# A nanobody against a sporulation protein from Paenibacillus psychroresistens

Target sequence: MNVQQTVVPTLLPSISPSPTLTPSPAPDTSKVVMENEAFRIFEPAPNAEVGTTFTVKGQARVFEAAFSYSFEDGHKVLSEGNVKAAAGAPEWADFEYTVTYEKPSNPVGALIIFEKSAKDGASTNQLMIPLKFNPDIIEPLQ

Starting nanobody sequence: QVQLVESGGGLVQAEGSLRLSCLVSGDVISLSIIGWYRQAPGKQREFVARIFFDGYAGYADSVRGRFTISKDNSKKTLYLQMGSLQPEDTAVYYCRLLYYNTYWGQGTQVTVSS

Backbone model:
Amino acid sequence: MNVQQTVVPTLLPSISPSPTLTPSPAPDTSKVVMENEAFRIFEPAPNAEVGTTFTVKGQARVFEAAFSYSFEDGHKVLSEGNVKAAAGAPEWADFEYTVTYEKPSNPVGALIIFEKSAKDGASTNQLMIPLKFNPDIIEPLQ
Amino acid sequence: QVQLVESGGGLVQAEGSLRLSCLVSGDVISLSIIGWYRQAPGKQREFVARIFFDGYAGYADSVRGRFTISKDNSKKTLYLQMGSLQPEDTAVYYCRLLYYNTYWGQGTQVTVSS
């Protein structure tokens, strides 16, 4: 595992003071459950119980509209992949994708969403969403 | 806002031991993935050890068997017990908490003399 230095979460990006720019559509902040410099998450909410297939929705502001996720139960990676948002930085653009997994070995998992650095592949702007599994599908480690 | 404060660093002879502590502000340690990273002069920050929500510990190969990570949720404190220290373990050690976002402490210097 490479040592990662993530950008410290900052205040919501300021509304542009320039009157000459047409603002991008503002996000409906009433549905944002987590955010940082690169991501605004609409669902799933922290500690939600998730089925073996669940949707992740939000907005991203990332280089070339590309970002990654990892879903783990602390013992293993259950699912991972790369995602494309509707557009790349500097605009906030919608994304929606599905996570499918099997055989979690823990009652709680972590969905981690991040960018990969173009320089060295290091993970940046990481967000972690804790999620619960249906107890009936958990297969504890032997 | 979550704050992390490391302590316990210092100068120690090779084969010696140190115990690092990281005090976590707020009642969030039990809901987080928390661990230790280190950065030696001229090197990138590297993973040392972490604890998942349920207490399951993971270690970098270079420290497995020599270091023990633990936490005390009631004291809001993360620990790193470091044994069999070698000069290669010399670094600034950082506490890192992943609780929604990533938080870092200021670091504590560990220097292992030969």
């Amino acid at each position: 595992m490479n040592v990662q230095q993530t950008v410290v979460p900052t205040l919501l990006p300021s509304i542009s003071p320039s009157p000459t720019l047409t603002p991008s559509p503002a996000p409906d902040t009433s549905k944002v459950v987590m955010e940082n410099e690169a991501f605004r998450i609409f669902e799933p909410a922290p500690n939600a119980e998730v089925g073996t297939t669940f949707t992740v929705k939000g907005q991203a502001r990332v280089f070339e509209a590309a970002f990654s996720y990892s879903f783990e139960d602390g013992h293993k990676v259950l699912s991972e992949g790369n995602v494309k948002a509707a557009a790349g930085a500097p605009e906030w653009a919608d994304f929606e994708y599905t996570v499918t997994y099997e055989k979690p070995s823990n009652p709680v998992g972590a969905l981690i969403i991040f960018e990969k650095s173009a320089k060295d592949g290091a993970s940046t702007n990481q967000l972690m969403i804790p999620l619960k599994f249906n107890p009936d599908i958990i297969e504890p480690l032997q | 806002q979550v704050q992390l404060v490391e302590s316990g660093g210092g100068l120690v002879q090779a084969e010696g031991s140190l115990r690092l502590s990281c005090l976590v502000s707020g009642d969030v340690i039990s809901l987080s993935i928390i661990g230790w990273y280190r950065q030696a002069p001229g090197k990138q920050r590297e993973f040392v050890a972490r604890i998942f929500f349920d207490g399951y510990a993971g270690y970098a190969d270079s420290v497995r068997g020599r270091f023990t990570i633990s936490k005390d949720n009631s004291k809001k404190t993360l620990y790193l017990q470091m044994g069999s220290l070698q000069p290669e373990d010399t670094a600034v050690y950082y506490c890192r908490l992943l609780y929604y976002n990533t938080y870092w402490g200021q670091g504590t210097q560990v220097t292992v003399s030969s």

None of these binders has been made or tested, and every structure and binding effect described here is a computed prediction.

## Position 98 and the CDR2 loop

Which better describes the p.Leu98Met variant: a stronger binder than the starting design, or a weaker one? A stronger one, by prediction, and it becomes the working design. In the binder's CDR3 (numbering runs sequentially along each chain), methionine rests against target Ile112 and Met128, just as leucine did. Its flexible, unbranched side chain may fit these hydrophobic strand residues better.

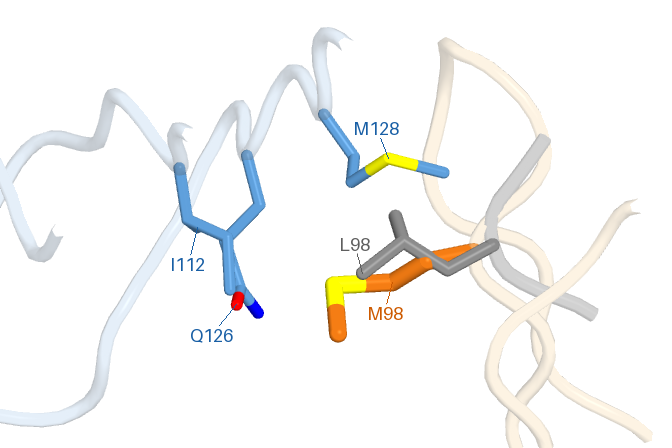
Close-up of p.Leu98Met near Ile112, Gln126 and Met128, with the old side chain gray, the new one orange and target residues blue. In every panel, a dashed line is a polar contact in that particular model; the discussion ignores those that don't recur across predictions.

Imagine a binder that differs from the working design only by p.Arg50Asn, p.Phe52Leu and p.Tyr56Glu. How would its affinity compare? Predicted affinity is far lower, and the mutations are dropped. In CDR2, Arg50 forms a salt bridge with target Glu72, Phe52 covers Glu72 to Gly74 plus Gly109 and Ala110, and Tyr56 touches Gly74 and His75. The variant has no reliable placement. Losing a positive charge and adding a negative one near an acidic loop may hurt, but no mutation is isolated.

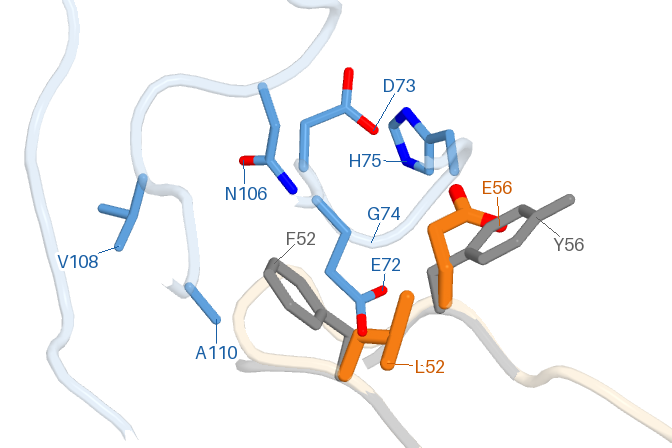
p.Phe52Leu and p.Tyr56Glu, laid onto the earlier pose, near target Glu72, Asp73, Gly74 and His75.

Relative to the working design, is the p.Asp54Leu variant a tighter or a looser binder? Looser, the prediction says, so Asp54 stays. This CDR2 aspartate hydrogen-bonds to target Asn106, which leucine's side chain cannot do. The binder shifts, bringing Leu54 against target Pro107 and Phe53 against target Gly109. The added packing apparently cannot replace the polar contact.

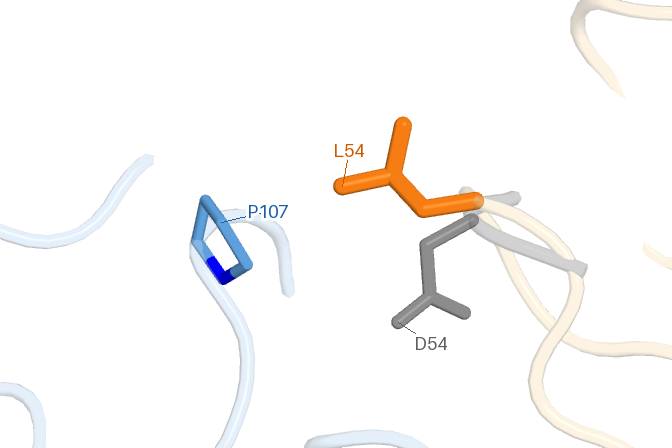
p.Asp54Leu beside target Pro107, with the old binder laid onto the new pose.

Does p.Phe52Ile sacrifice binding strength? Yes, a great deal of predicted strength, and Phe52 is kept. Its ring lies across the target's Glu72 to Gly74 stretch, Gly109 and Ala110, whereas the isoleucine variant cannot be placed with confidence. A flat ring probably suits this glycine-rich surface better than a short, branched side chain.

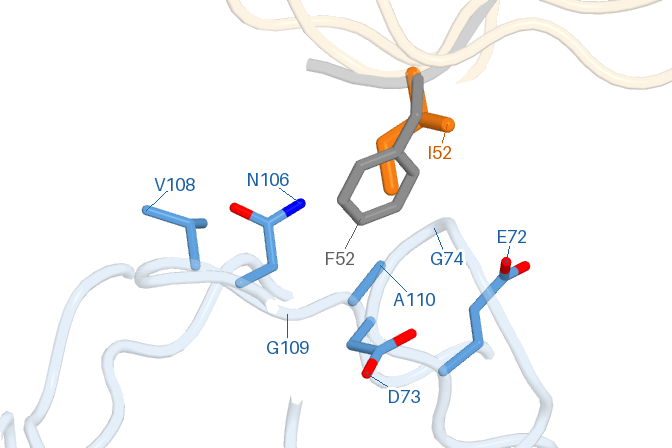
p.Phe52Ile, laid onto the earlier pose, near target Glu72, Asp73, Gly74, Gly109 and Ala110.

## CDR3 and its CDR2 neighbours

Is the p.Asn101Arg variant stronger or weaker than the working design? It is predicted to be much weaker and is set aside. Asn101 in CDR3 only grazes target Glu35, Asn36, Gln126 and Leu127. Arginine leans on Asn36 and forms a salt bridge with target Glu37. These seemingly favorable contacts do not explain the loss.

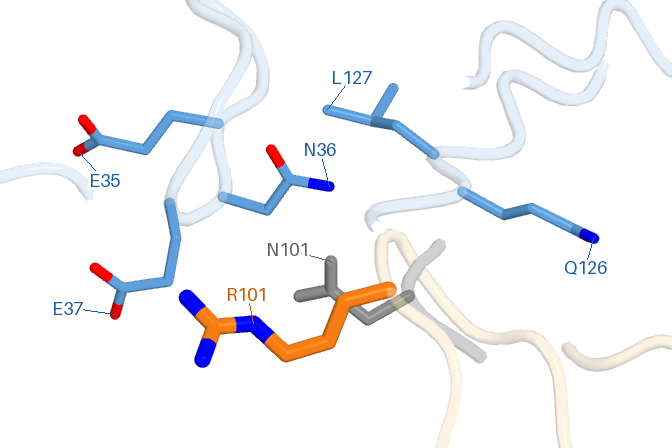
p.Asn101Arg near target Glu35, Asn36, Glu37, Gln126 and Leu127.

Suppose the working design receives p.Phe52Leu, p.Phe53Leu and p.Tyr100Leu. What happens to affinity? Modelled affinity falls sharply, and none is retained. Alongside Phe52, the binder's Phe53 covers target Val108, Ala110, Met128 and Pro130. Tyr100 meets target Met34, Pro46 and Pro130 and makes a backbone hydrogen bond with Met128. The leucine variant finds no dependable pose, perhaps because it loses so much flat surface at once.

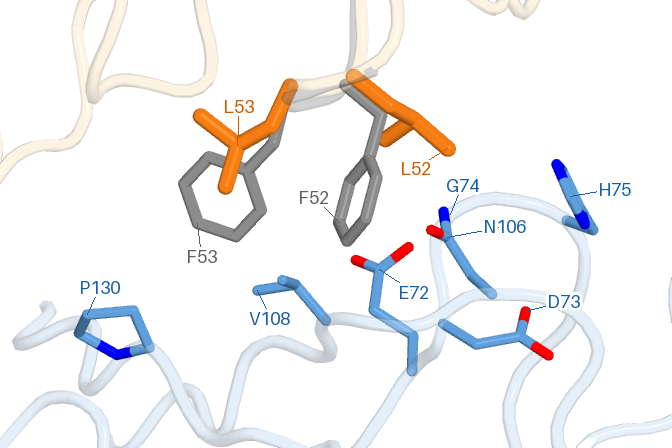
p.Phe53Leu and p.Phe52Leu, laid onto the earlier pose, near target Glu72, Gly74, Val108 and Pro130.

Do p.Arg96Gly and p.Tyr100Met together tighten or loosen binding? They loosen it greatly in the prediction, so the working design stands. Glycine removes the CDR3 side chain that hydrogen-bonds to target Gln126, and methionine replaces the ring beside target Met34, Pro46 and Pro130. The resulting pose is uncertain, and the two effects cannot be separated.

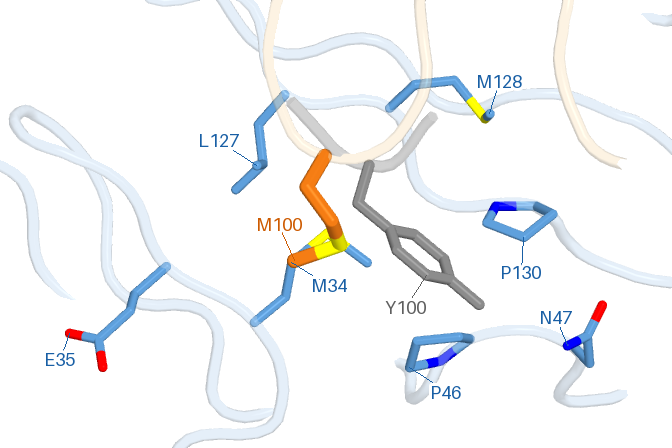
p.Tyr100Met, laid onto the earlier pose, near target Met34, Pro46, Met128 and Pro130.

Does combining p.Asp54Asn, p.Gly58Asn and p.Tyr100Ser cost binding strength? No, predicted strength improves, and all three enter the working design. Asn54 keeps the hydrogen bond to target Asn106 and also touches Val108. Asn58 bonds to the backbone of target Gly74, where glycine made no lasting contact. Ser100 keeps target Met34 but trades tyrosine's other contacts for a backbone hydrogen bond to Asn36.

Elsewhere, binder Ile33, Phe53 and Tyr99 gain contacts with target Met128, Gly109 and Met34 respectively, while binder Gln44 leaves target Asp120. This round alone cannot assign the credit.

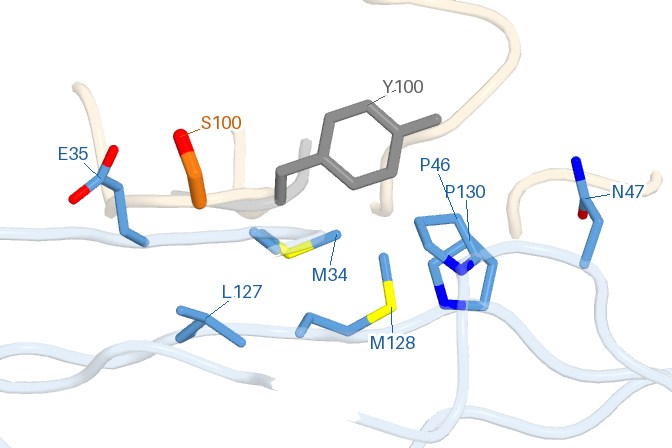
p.Tyr100Ser near target Met34, Glu35, Pro46, Met128 and Pro130.

## Position 56 and the target's His75 loop

Which describes the p.Tyr56Gln variant, stronger or weaker than the working design? Far weaker, as modelled, and it is discarded. Tyr56 both rests on target His75 and hydrogen-bonds to it. Glutamine does the same and touches Gly74 too, but the binder shifts and its Thr102 loses a hydrogen bond to target Gln126. The rigid ring may help set the position of the whole binder.

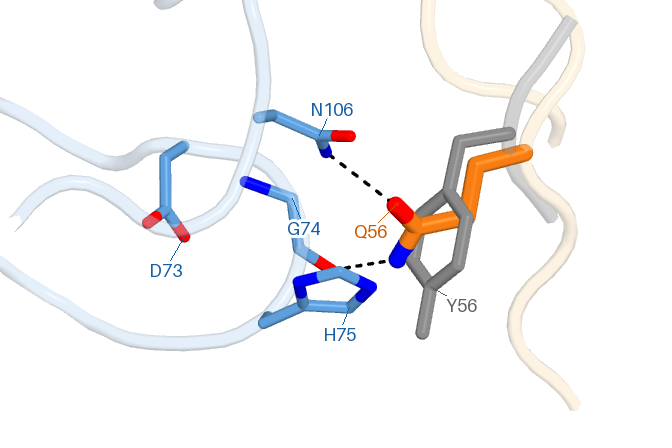
p.Tyr56Gln near target Asp73, Gly74, His75 and Asn106.

Picture the working design with only p.Tyr56Ser. How would its affinity compare? Computed affinity is much lower, so Tyr56 remains. The binder adopts a different pose, with Ser56 against target Met128 instead of His75. Serine retains a hydroxyl but lacks tyrosine's ring and reach, again suggesting that polarity alone is insufficient here.

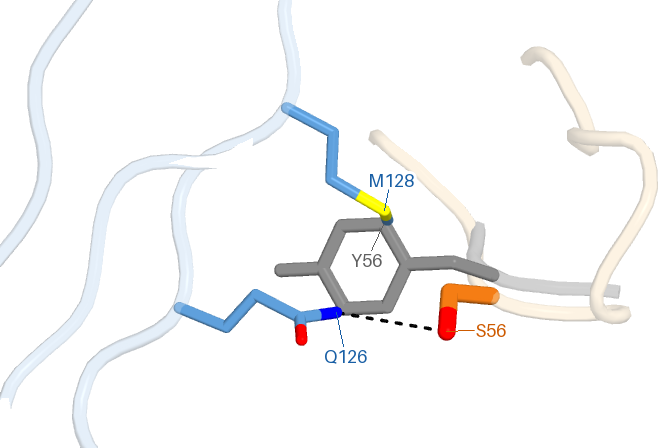
p.Tyr56Ser near target Gln126 and Met128, with the old binder laid onto the new pose.

## Position 100 and the target's Met34 strand

Against the working design, is the p.Ser100Tyr variant tighter or looser? It is predicted to be far looser, and serine stays. Tyrosine regains target Pro46, Pro130 and the backbone bond with Met128, but gives up the bond to Asn36. The pose shifts, separating binder Ile33, Asn54 and Tyr99 from target Met128, Val108 and Met34 respectively. This reversal isolates the value of serine in this design: the bulky ring seems to prevent a better overall fit.

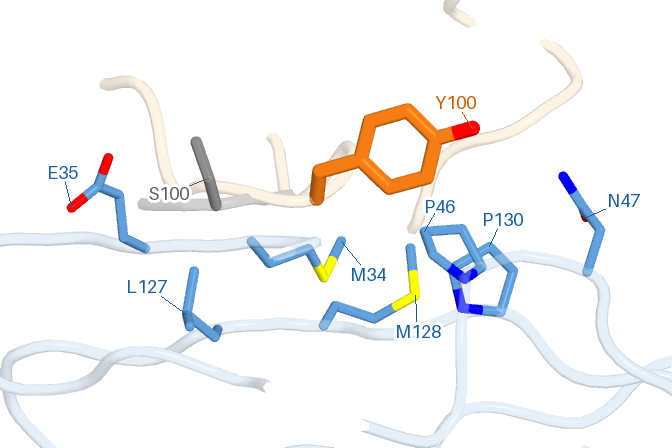
p.Ser100Tyr near target Met34, Pro46, Met128 and Pro130.

Does p.Ser100Thr give up binding strength? No, predicted strength is about the same, and the working design keeps serine. Threonine preserves the backbone bond to target Asn36 but no longer rests on Met34. Binder Phe52, Phe53 and Asn54 also lose their respective contacts with target Val108, Gly109 and Asn106. Either small hydroxyl side chain seems acceptable.

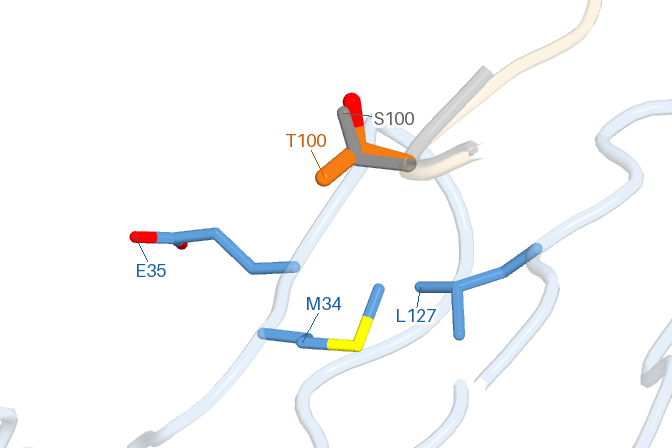
p.Ser100Thr near target Met34, Glu35 and Leu127.

## Position 53 and the target's hydrophobic patch

With p.Phe52Tyr, p.Phe53Leu and p.Asn101Gln, is the binder stronger or weaker? Much weaker by prediction, and the set is left behind. Binder Phe52 and Phe53 both cover target Val108 to Ala110, with Phe53 extending to Met128 and Pro130, while Asn101 only brushes target Asn36 and Gln126. No trustworthy pose emerges for the variant. An added hydroxyl at 52 or a lost ring at 53 could disturb the packing, but the change at 101 may also contribute.

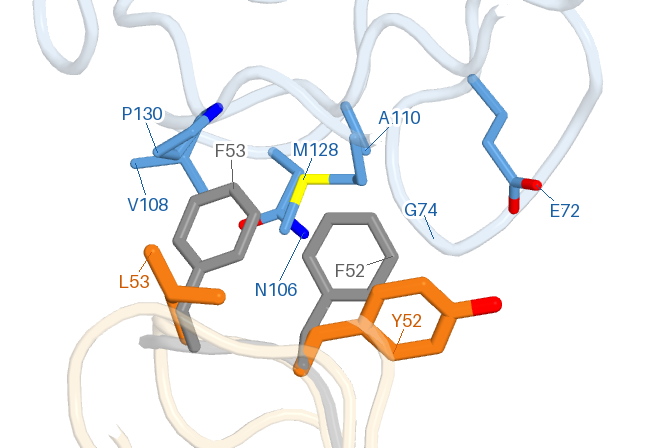
p.Phe52Tyr and p.Phe53Leu, laid onto the earlier pose, near target Gly74, Val108, Ala110, Met128 and Pro130.

Imagine adding just p.Leu31Asn and p.Phe53Trp to the working design. Where would affinity go? Predicted affinity rises, and both are carried forward. In CDR1, Asn31 only skims target Asn47, Met128 and Pro130, as leucine did. Trp53 keeps phenylalanine's partners, target Val108 to Ala110, Met128 and Pro130, while binder Phe52 loses Val108 and Ala110. The larger ring may cover this patch more fully, although neither mutation is tried alone.

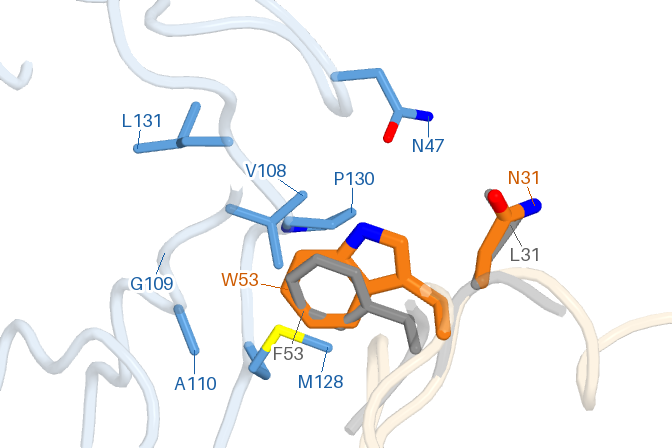
p.Phe53Trp and p.Leu31Asn near target Asn47, Val108, Ala110, Met128 and Pro130.

Do p.Trp53Phe, p.Met98Leu and p.Asn101Gly make a tighter or a looser binder than the working design? Looser, as computed, so none is adopted. Phe53 lacks tryptophan's contact with target Gly109. Leu98 keeps target Ile112 and Met128 and adds Gln126, while Gly101 loses asparagine's faint contact with target Asn36. The result fits a preference for Trp53 and Met98 without establishing either separately.

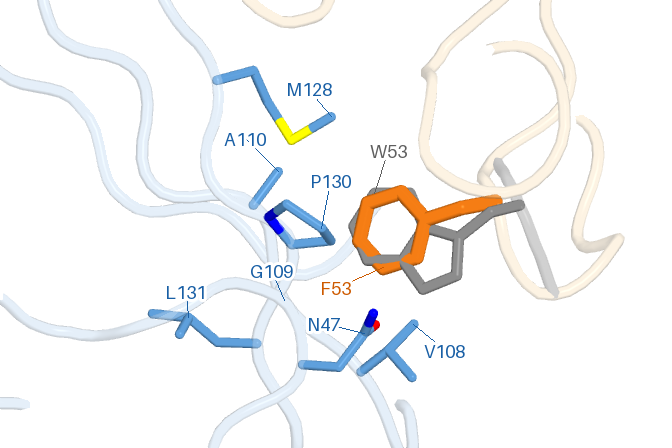
p.Trp53Phe near target Val108, Gly109, Ala110, Met128 and Pro130.

## What this target asks of a binder

The best design overall comes from round 14 and carries p.Leu31Asn, p.Phe53Trp, p.Asp54Asn, p.Gly58Asn, p.Leu98Met and p.Tyr100Ser. It is predicted to bind far better than the starting nanobody, with a confidently modelled interface.

Final sequence: QVQLVESGGGLVQAEGSLRLSCLVSGDVISNSIIGWYRQAPGKQREFVARIFWNGYANYADSVRGRFTISKDNSKKTLYLQMGSLQPEDTAVYYCRLMYSNTYWGQGTQVTVSS

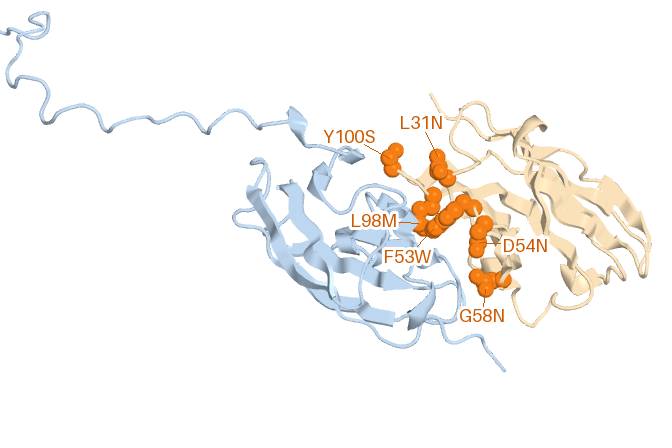
The whole final complex, with the target pale blue, the binder pale orange and side chains that differ from the start as orange spheres.

The predictions favor broad hydrophobic coverage of the target's strands around Met128. Binder Trp53 spans Val108 to Ala110, Met128 and Pro130, Met98 meets Ile112 and Met128, and Ile33 adds to the packing. Binder Tyr99 lies against Met34 and Pro130 and bonds backbone to backbone with Met128.

At the target's Gly74 and His75 loop, they favor the rings of binder Phe52 and Tyr56. Polar partners complete the favored design: binder Arg50 for target Glu72, Asn54 for Asn106, Asn58 for the Gly74 backbone, and Arg96 and Thr102 for Gln126. Binder position 100 does best with a small serine or threonine, with a backbone bond to target Asn36.

The predictions argue against removing the rings at binder positions 52 and 56, putting leucine at 54, restoring tyrosine at 100, or placing arginine at 101, even though it adds a salt bridge.